# Interface mutations in a minibinder against a Sulfolobaceae histidine kinase

The surface covered by this 63-residue minibinder lay on a histidine kinase from Sulfolobaceae. It consisted of a largely hydrophobic helical patch with an acidic edge, along with neighbouring loops and strands that carried basic side chains.

Target sequence: MSIKELITKEPITVSYSSSIKDAAKLMRKYNVGSLLVIRDGNAVGIVTERDIIQAISDDIELNESVSRIMSTNLITAESTMDEGDAALLMVNKKIRHLVVTENGKIIGVISLRDIAKILGLETTDTSIW

Starting binder sequence: SLRAHEDFARMAYQHMKDKGVLTDALAKMYNDAFAIKDKKEKKRALIIFLIKYAEKQPKEFSY

Computed backbone of the complex, before any changes:
Amino acid sequence: MSIKELITKEPITVSYSSSIKDAAKLMRKYNVGSLLVIRDGNAVGIVTERDIIQAISDDIELNESVSRIMSTNLITAESTMDEGDAALLMVNKKIRHLVVTENGKIIGVISLRDIAKILGLETTDTSIW
Amino acid sequence: SLRAHEDFARMAYQHMKDKGVLTDALAKMYNDAFAIKDKKEKKRALIIFLIKYAEKQPKEFSY
């Protein structure tokens, strides 16, 4: 299947100047494990739940900017990519969240867990029924 | 391709074995995946194994 099928809504974003605490609130509100960080209308990074846990472990204050903990080397894949190839790309690049593009625009972010759920749900549905 | 997933799964298996972190559960998952005859089902099982491998590497993954 194409990874476009895993994208059900626009990516959840946060301003690069927003606090780490605000990022955590957005993740909880939208039930997402990562946020795209936006500066001047451009995606400049990604921040994850793991980044927030690491920041707390390192005694970084939660009122500090999300840009202090974000990752800036964004790996992207086209929306037409197969889910198996996307999983291999993520493992090979040592990332758990993949930015998905279509016609030069970001349309969403998928995770290894998203792929695992679809593969497990698909297998369970076909094998039981 | 299925071959690419097989090759990477073999690499991941050996990597965990060399580091002494390959559990009996992960080894069984790996062996079960390679025993699957259907290519589509085998690819799915290998992808799941690779995802579990990635979950075991928290400090090596950047995001």

In the starting design, His5 and Phe8 of binder helix 1 rested against target Leu88, while helix 3 ran across target Gly84, Val91, Ala116 and Leu119. The binder's C-terminal loop followed target residues Lys94 to His97. All structures and outcomes here were computed, and experiments might show different effects on binding. Each mutant was built from, and compared with, the best design up to that point, called the current lead.

## 1. Lys43→Tyr

The outcome of Lys43→Tyr was a predicted gain in binding. In binder helix 3, the lysine had formed a salt bridge with target Asp82. Tyrosine hydrogen-bonded to that aspartate and lay against both it and target Gly84, while binder Leu50 gained contact with target Ala87, Leu88 and Val91. The broader packing may have outweighed the lost charge pair in this setting. The mutant became the current lead.

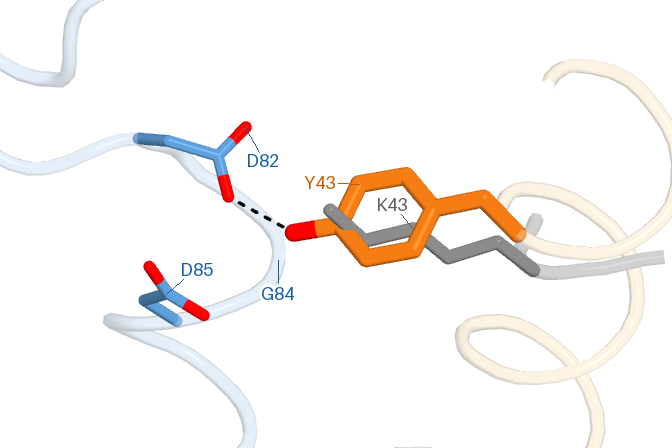
Lys43→Tyr, with the old side chain in gray, the new one in orange, and target Asp82, Gly84 and Asp85 in blue. Throughout, dashed lines are the polar contacts of just the one model drawn; the description keeps to bonds found in a majority of the models.

## 2. Ile51→Ala

Given Ile51→Ala, binding was expected to diminish. The helix 3 isoleucine had sat against target Ile115 and Ala116, whereas alanine touched target Leu112 instead. Among other shifts, binder Phe8 and Leu50 lost some packing. A methyl group was probably too small to cover this hydrophobic part of the target, and Ile51 was retained.

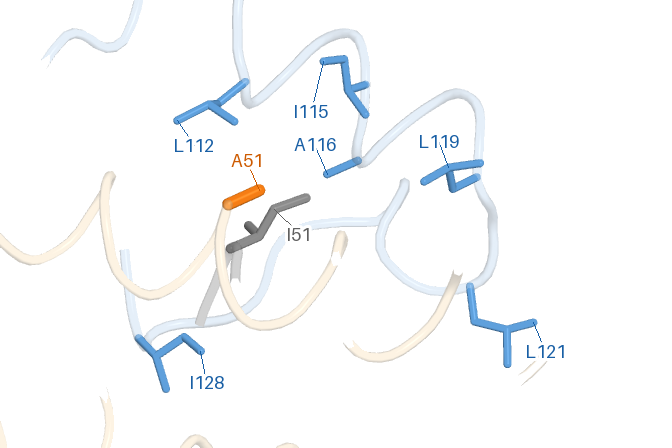
Ile51→Ala among target Leu112, Ile115, Ala116, Leu119, Leu121 and Ile128.

## 3. Ile48→Lys

The takeaway for Ile48→Lys was that modelled binding improved. Isoleucine at this helix 3 position had touched target Leu121. Lysine kept that contact, extended along target Leu119 and hydrogen-bonded to its backbone, a role that binder Arg44 gave up. Binder Lys52 also engaged target Leu121 and the Glu122 backbone. Lysine plausibly suited the site because it offered a hydrocarbon stem to the leucines and an amine to the main chain. The mutation was carried forward.

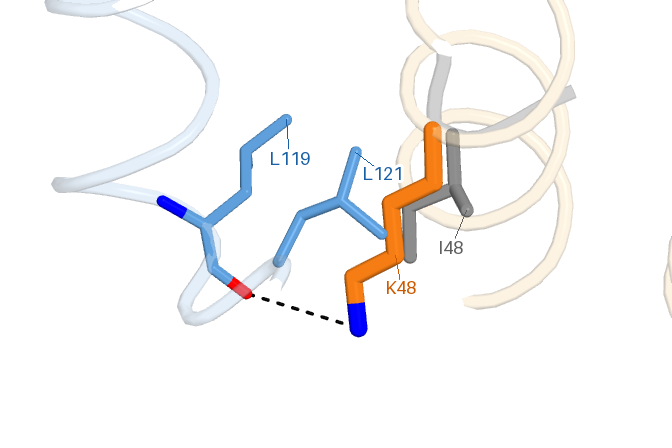
Ile48→Lys beside target Leu119 and Leu121.

## 4. Tyr43→Asn

With the current lead as the baseline, Tyr43→Asn sharply lowered predicted affinity. Tyrosine had hydrogen-bonded to target Asp82 and leaned on target Gly84, but asparagine held no consistent contact with the target. It was probably too short to reach the acidic edge, and a new hydrogen bond from binder His5 to target Asp85 did not compensate. The mutant was set aside.

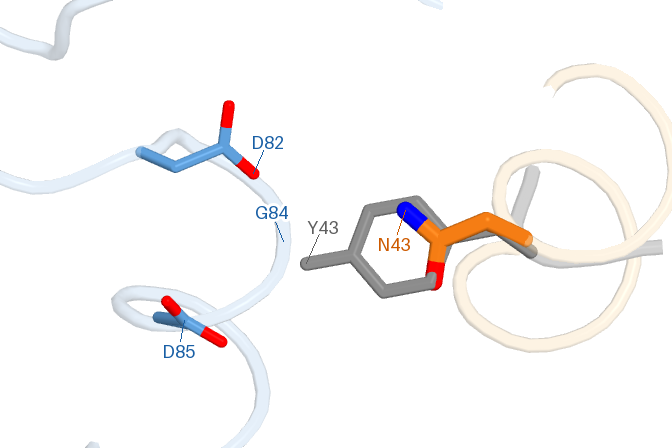
Tyr43→Asn with target Asp82, Gly84 and Asp85.

## 5. Ile47→Val

Computed affinity for the target improved after Ile47→Val. Both side chains met target Gly84 and Leu119 from helix 3, and the only added interaction was a hydrogen bond between binder His5 and target Asp85. Valine, shorter by a carbon, may have fitted more easily, but the contacts did not clearly explain the gain. This mutant became the current lead.

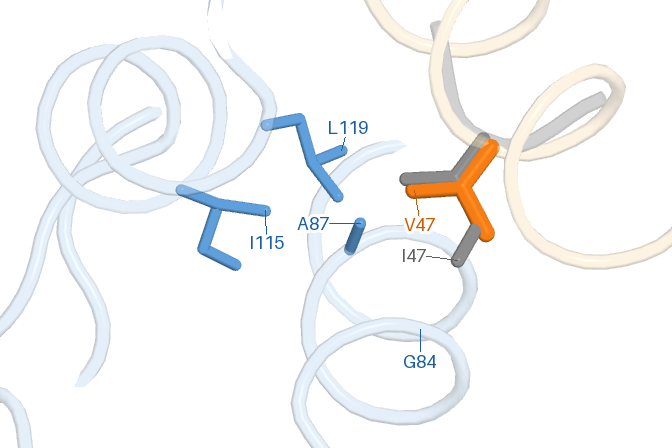
Ile47→Val among target Gly84, Ala87, Ile115 and Leu119.

## 6. Lys59→Asp

The outcome of Lys59→Asp was no real change in predicted binding. The lysine, in the binder's C-terminal loop, had lacked a stable partner, whereas aspartate formed a salt bridge with target Arg50. Meanwhile binder Leu50 lost contact with target Ala87 and Val91, and binder His5 no longer hydrogen-bonded to target Asp85. The new charge pair may have been worth little, or been offset by these losses. Lys59 stayed.

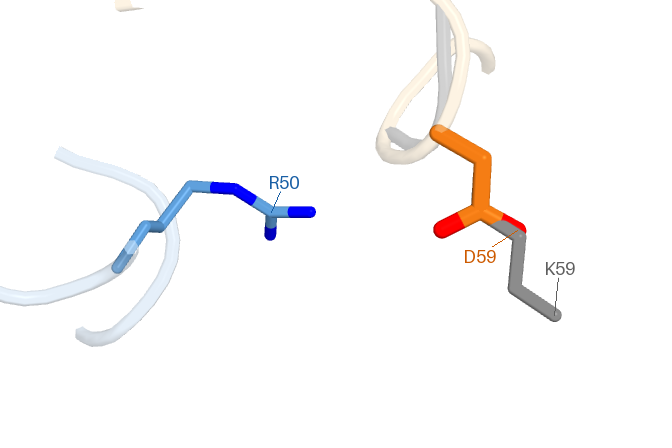
Lys59→Asp with target Arg50.

## 7. Glu60→Leu

Given Glu60→Leu, weaker binding was expected. The glutamate in the binder's loop had formed a salt bridge with target Lys94, which leucine only grazed. Hydrogen bonds from binder Ser1 and His5 to target Asp85 also disappeared. Placing a nonpolar side chain opposite a positive charge likely contributed to the decline, and the mutation was not kept.

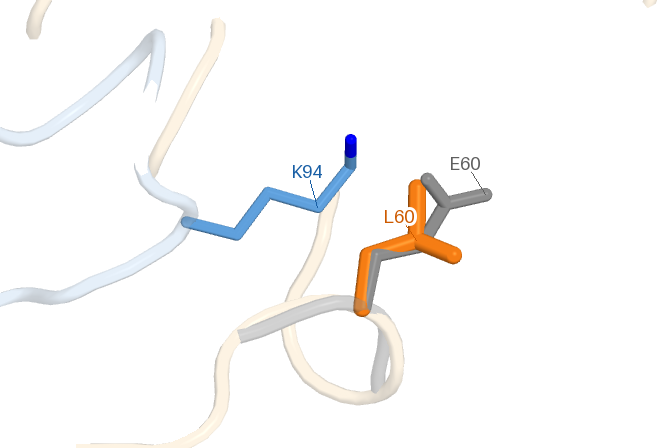
Glu60→Leu beside target Lys94.

## 8. Tyr43→Lys

For Tyr43→Lys, the finding was that predicted binding improved. In the current lead, tyrosine had hydrogen-bonded to target Asp82 and Asp85. Lysine formed salt bridges with both and preserved contact with target Gly84, although binder Leu50 lost some packing.

This reversed the first mutation, but in a binder that now carried Val47 and Lys48. The starting lysine had paired with target Asp82 alone, so its added reach to Asp85 may explain why the order of the two residues flipped. The mutant became the current lead.

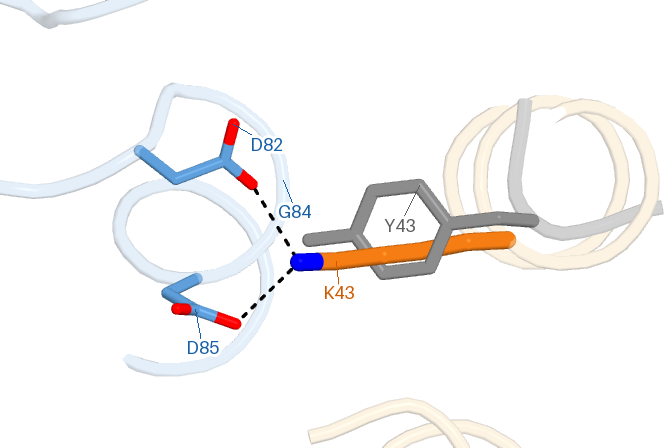
Tyr43→Lys with target Asp82, Gly84 and Asp85.

## 9. Lys59→Asp

Against the new current lead, Lys59→Asp kept modelled affinity at baseline. Lysine and aspartate each made only glancing contact with target Arg50, and the salt bridge seen in mutant 6 did not form. That pairing therefore appeared to be an unreliable feature of the binder's loop. Lys59 was again retained.

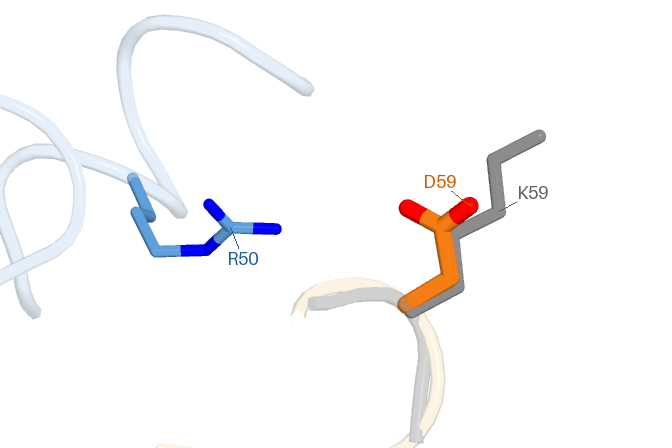
Lys59→Asp near target Arg50.

## 10. Phe8→Met

Predicted affinity after Phe8→Met was essentially unchanged. From binder helix 1, methionine covered target Leu88, Val91 and Asn92 just as phenylalanine had, suggesting that hydrophobic bulk mattered more than the aromatic ring. Elsewhere, backbone hydrogen bonds to target Arg96 were rearranged, and binder Glu60 lost its salt bridge. The current lead kept Phe8.

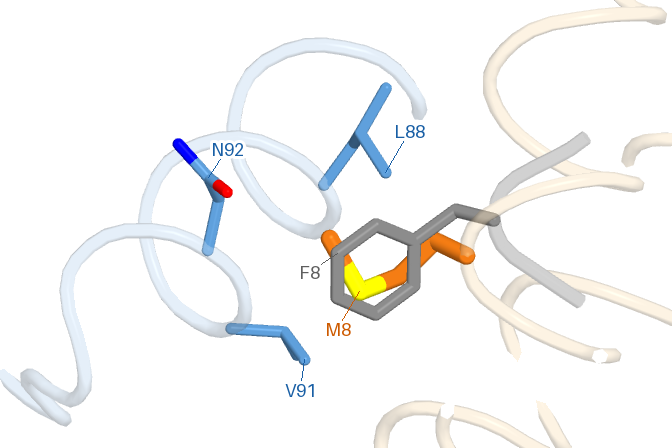
Phe8→Met against target Leu88, Val91 and Asn92.

## 11. Phe61→Trp

Phe61→Trp resulted in a loss of computed binding. Both rings reached from the binder's loop to target Val91, Lys94, Ile95 and Arg96. With tryptophan, binder Glu55 and Lys59 gained contacts, but the salt bridge between binder Glu60 and target Lys94 broke. Mutant 10 had lost that bridge without a net penalty, so a poorer fit of the larger ring may also have played a part. Phe61 was retained.

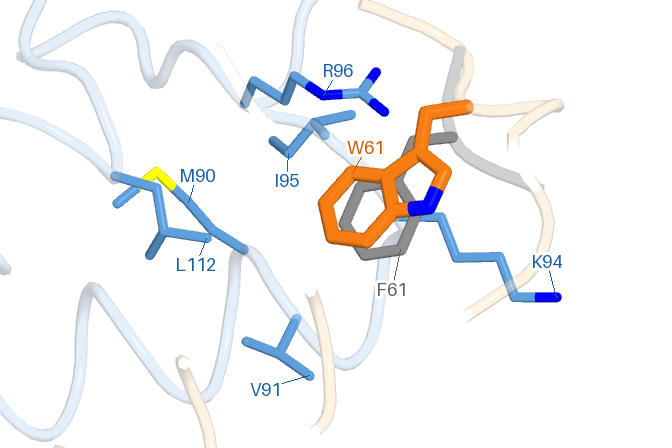
Phe61→Trp among target Met90, Val91, Lys94, Ile95, Arg96 and Leu112.

## 12. Val47→Thr

Given Val47→Thr, binding was expected to be about the same. Threonine preserved valine's contacts with target Gly84 and Leu119. Binder Leu50 gained contact with target Leu88, while binder His5 lost contact with target Asp85. Valine and threonine have nearly the same branched shape, so size seemed to count for more here than strict hydrophobicity. Val47 stayed in place.

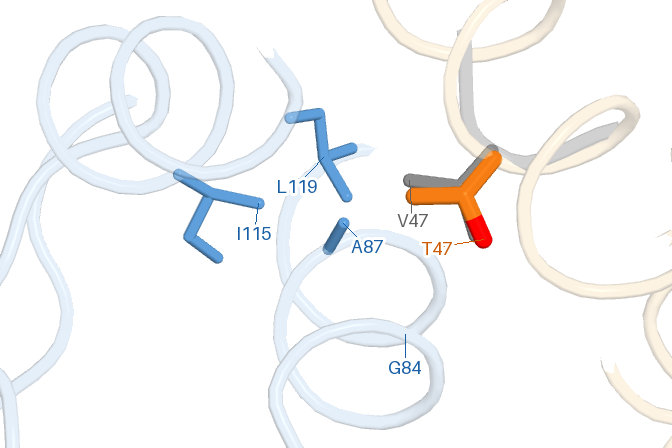
Val47→Thr among target Gly84, Ala87, Ile115 and Leu119.

## 13. Arg44→Trp

The takeaway for Arg44→Trp was that modelled binding deteriorated. The helix 3 arginine had rested on target Leu119, and tryptophan extended that footprint to target Glu83 and Gly84. However, binder His5 lost its packing against target Gly84, and binder Lys48 lost its hydrogen bond to the target Leu119 backbone. The bulky ring apparently displaced interactions more useful than those it added. The mutant was set aside.

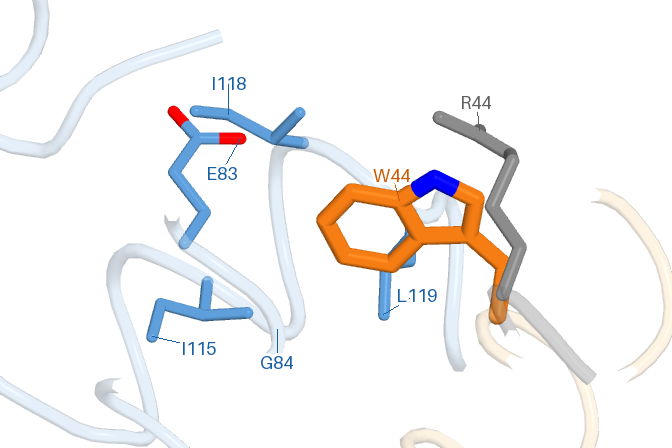
Arg44→Trp with target Glu83, Gly84, Ile115, Ile118 and Leu119.

## 14. Arg44→Lys

Relative to the current lead, Arg44→Lys left predicted affinity at baseline. Lysine preserved the positive charge but only brushed target Leu119, against which arginine had lain. That contact therefore seemed to contribute little, and the mutation was not carried forward.

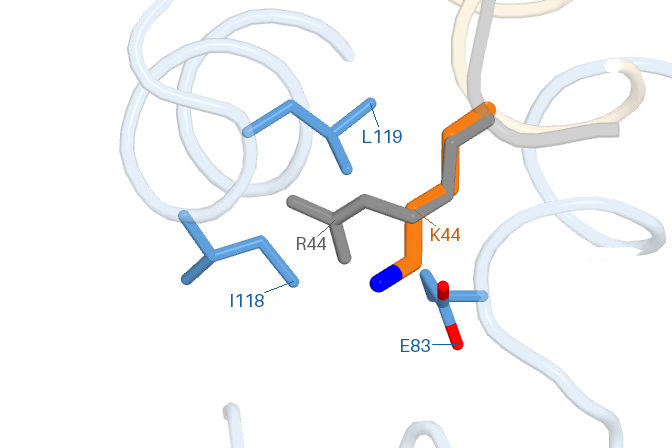
Arg44→Lys near target Glu83, Ile118 and Leu119.

## 15. Gln57→Met

Computed affinity after Gln57→Met showed no appreciable change. At this binder loop position, both glutamine and methionine had only marginal contact with target Arg96. With so little surface engaged, the exchange of a polar side chain for a nonpolar one probably had little to act on. Gln57 was kept.

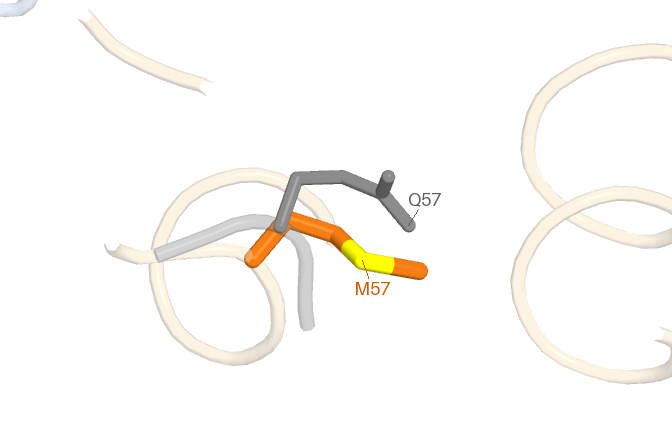
Gln57→Met, with no target residue close enough to be drawn.

## 16. Arg44→Gln

The outcome of Arg44→Gln was no real change in predicted binding. Glutamine lay against target Leu119 as arginine had, and no other contacts shifted. Together with the lysine and tryptophan mutants, this suggested that the position accepted slender, flexible side chains with or without a positive charge. Arg44 remained.

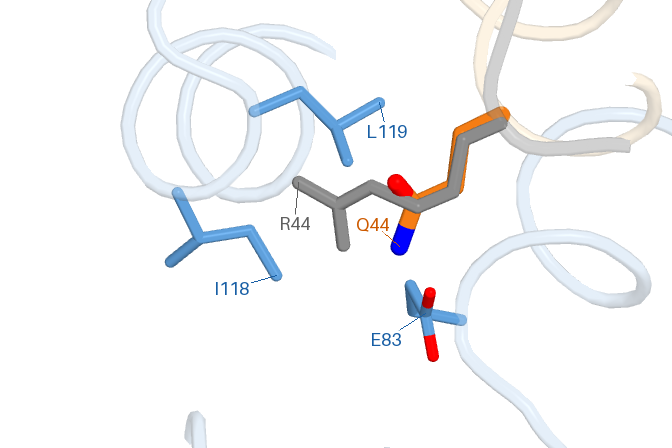
Arg44→Gln near target Glu83, Ile118 and Leu119.

## The final design and what the target favored

The best design overall was mutant 8, which was predicted to bind far better than the start. It differed from the start only by Ile47→Val and Ile48→Lys, because position 43 had returned to lysine.

Final binder sequence: SLRAHEDFARMAYQHMKDKGVLTDALAKMYNDAFAIKDKKEKKRALVKFLIKYAEKQPKEFSY

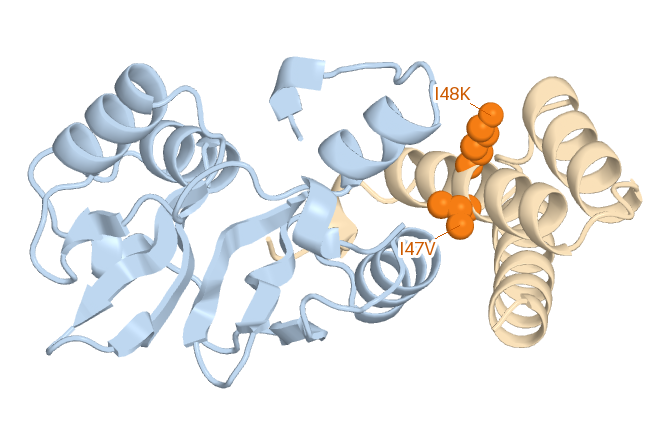
The whole final complex, with the target in pale blue, the binder in pale orange, and the side chains that differ from the start as orange spheres.

Binder helix 3 carried much of this confidently modelled interface. At position 43, the predictions favored a side chain long enough to reach the target's acidic edge, with lysine preferred when it could pair with both Asp82 and Asp85. They also favored a small branched residue at 47, valine or threonine, and a lysine at 48 that could meet both the side chain and the backbone of target Leu119. Position 51 called for hydrophobic bulk against target Ile115 and Ala116.

Elsewhere in the binder, the predictions favored phenylalanine or methionine at 8, glutamate at 60 opposite target Lys94, and phenylalanine at 61. Binder His5, Lys52, Glu55, Ser62 and Tyr63 also formed hydrogen bonds with the target, but were never varied. Binder positions 57 and 59 tolerated the substitutions tried, as did position 44 when its side chain stayed slender. The changes to avoid, according to the predictions, were shortening the side chain at 43 or 51, replacing the acid at 60 with a hydrophobic residue, and introducing tryptophan at 44 or 61.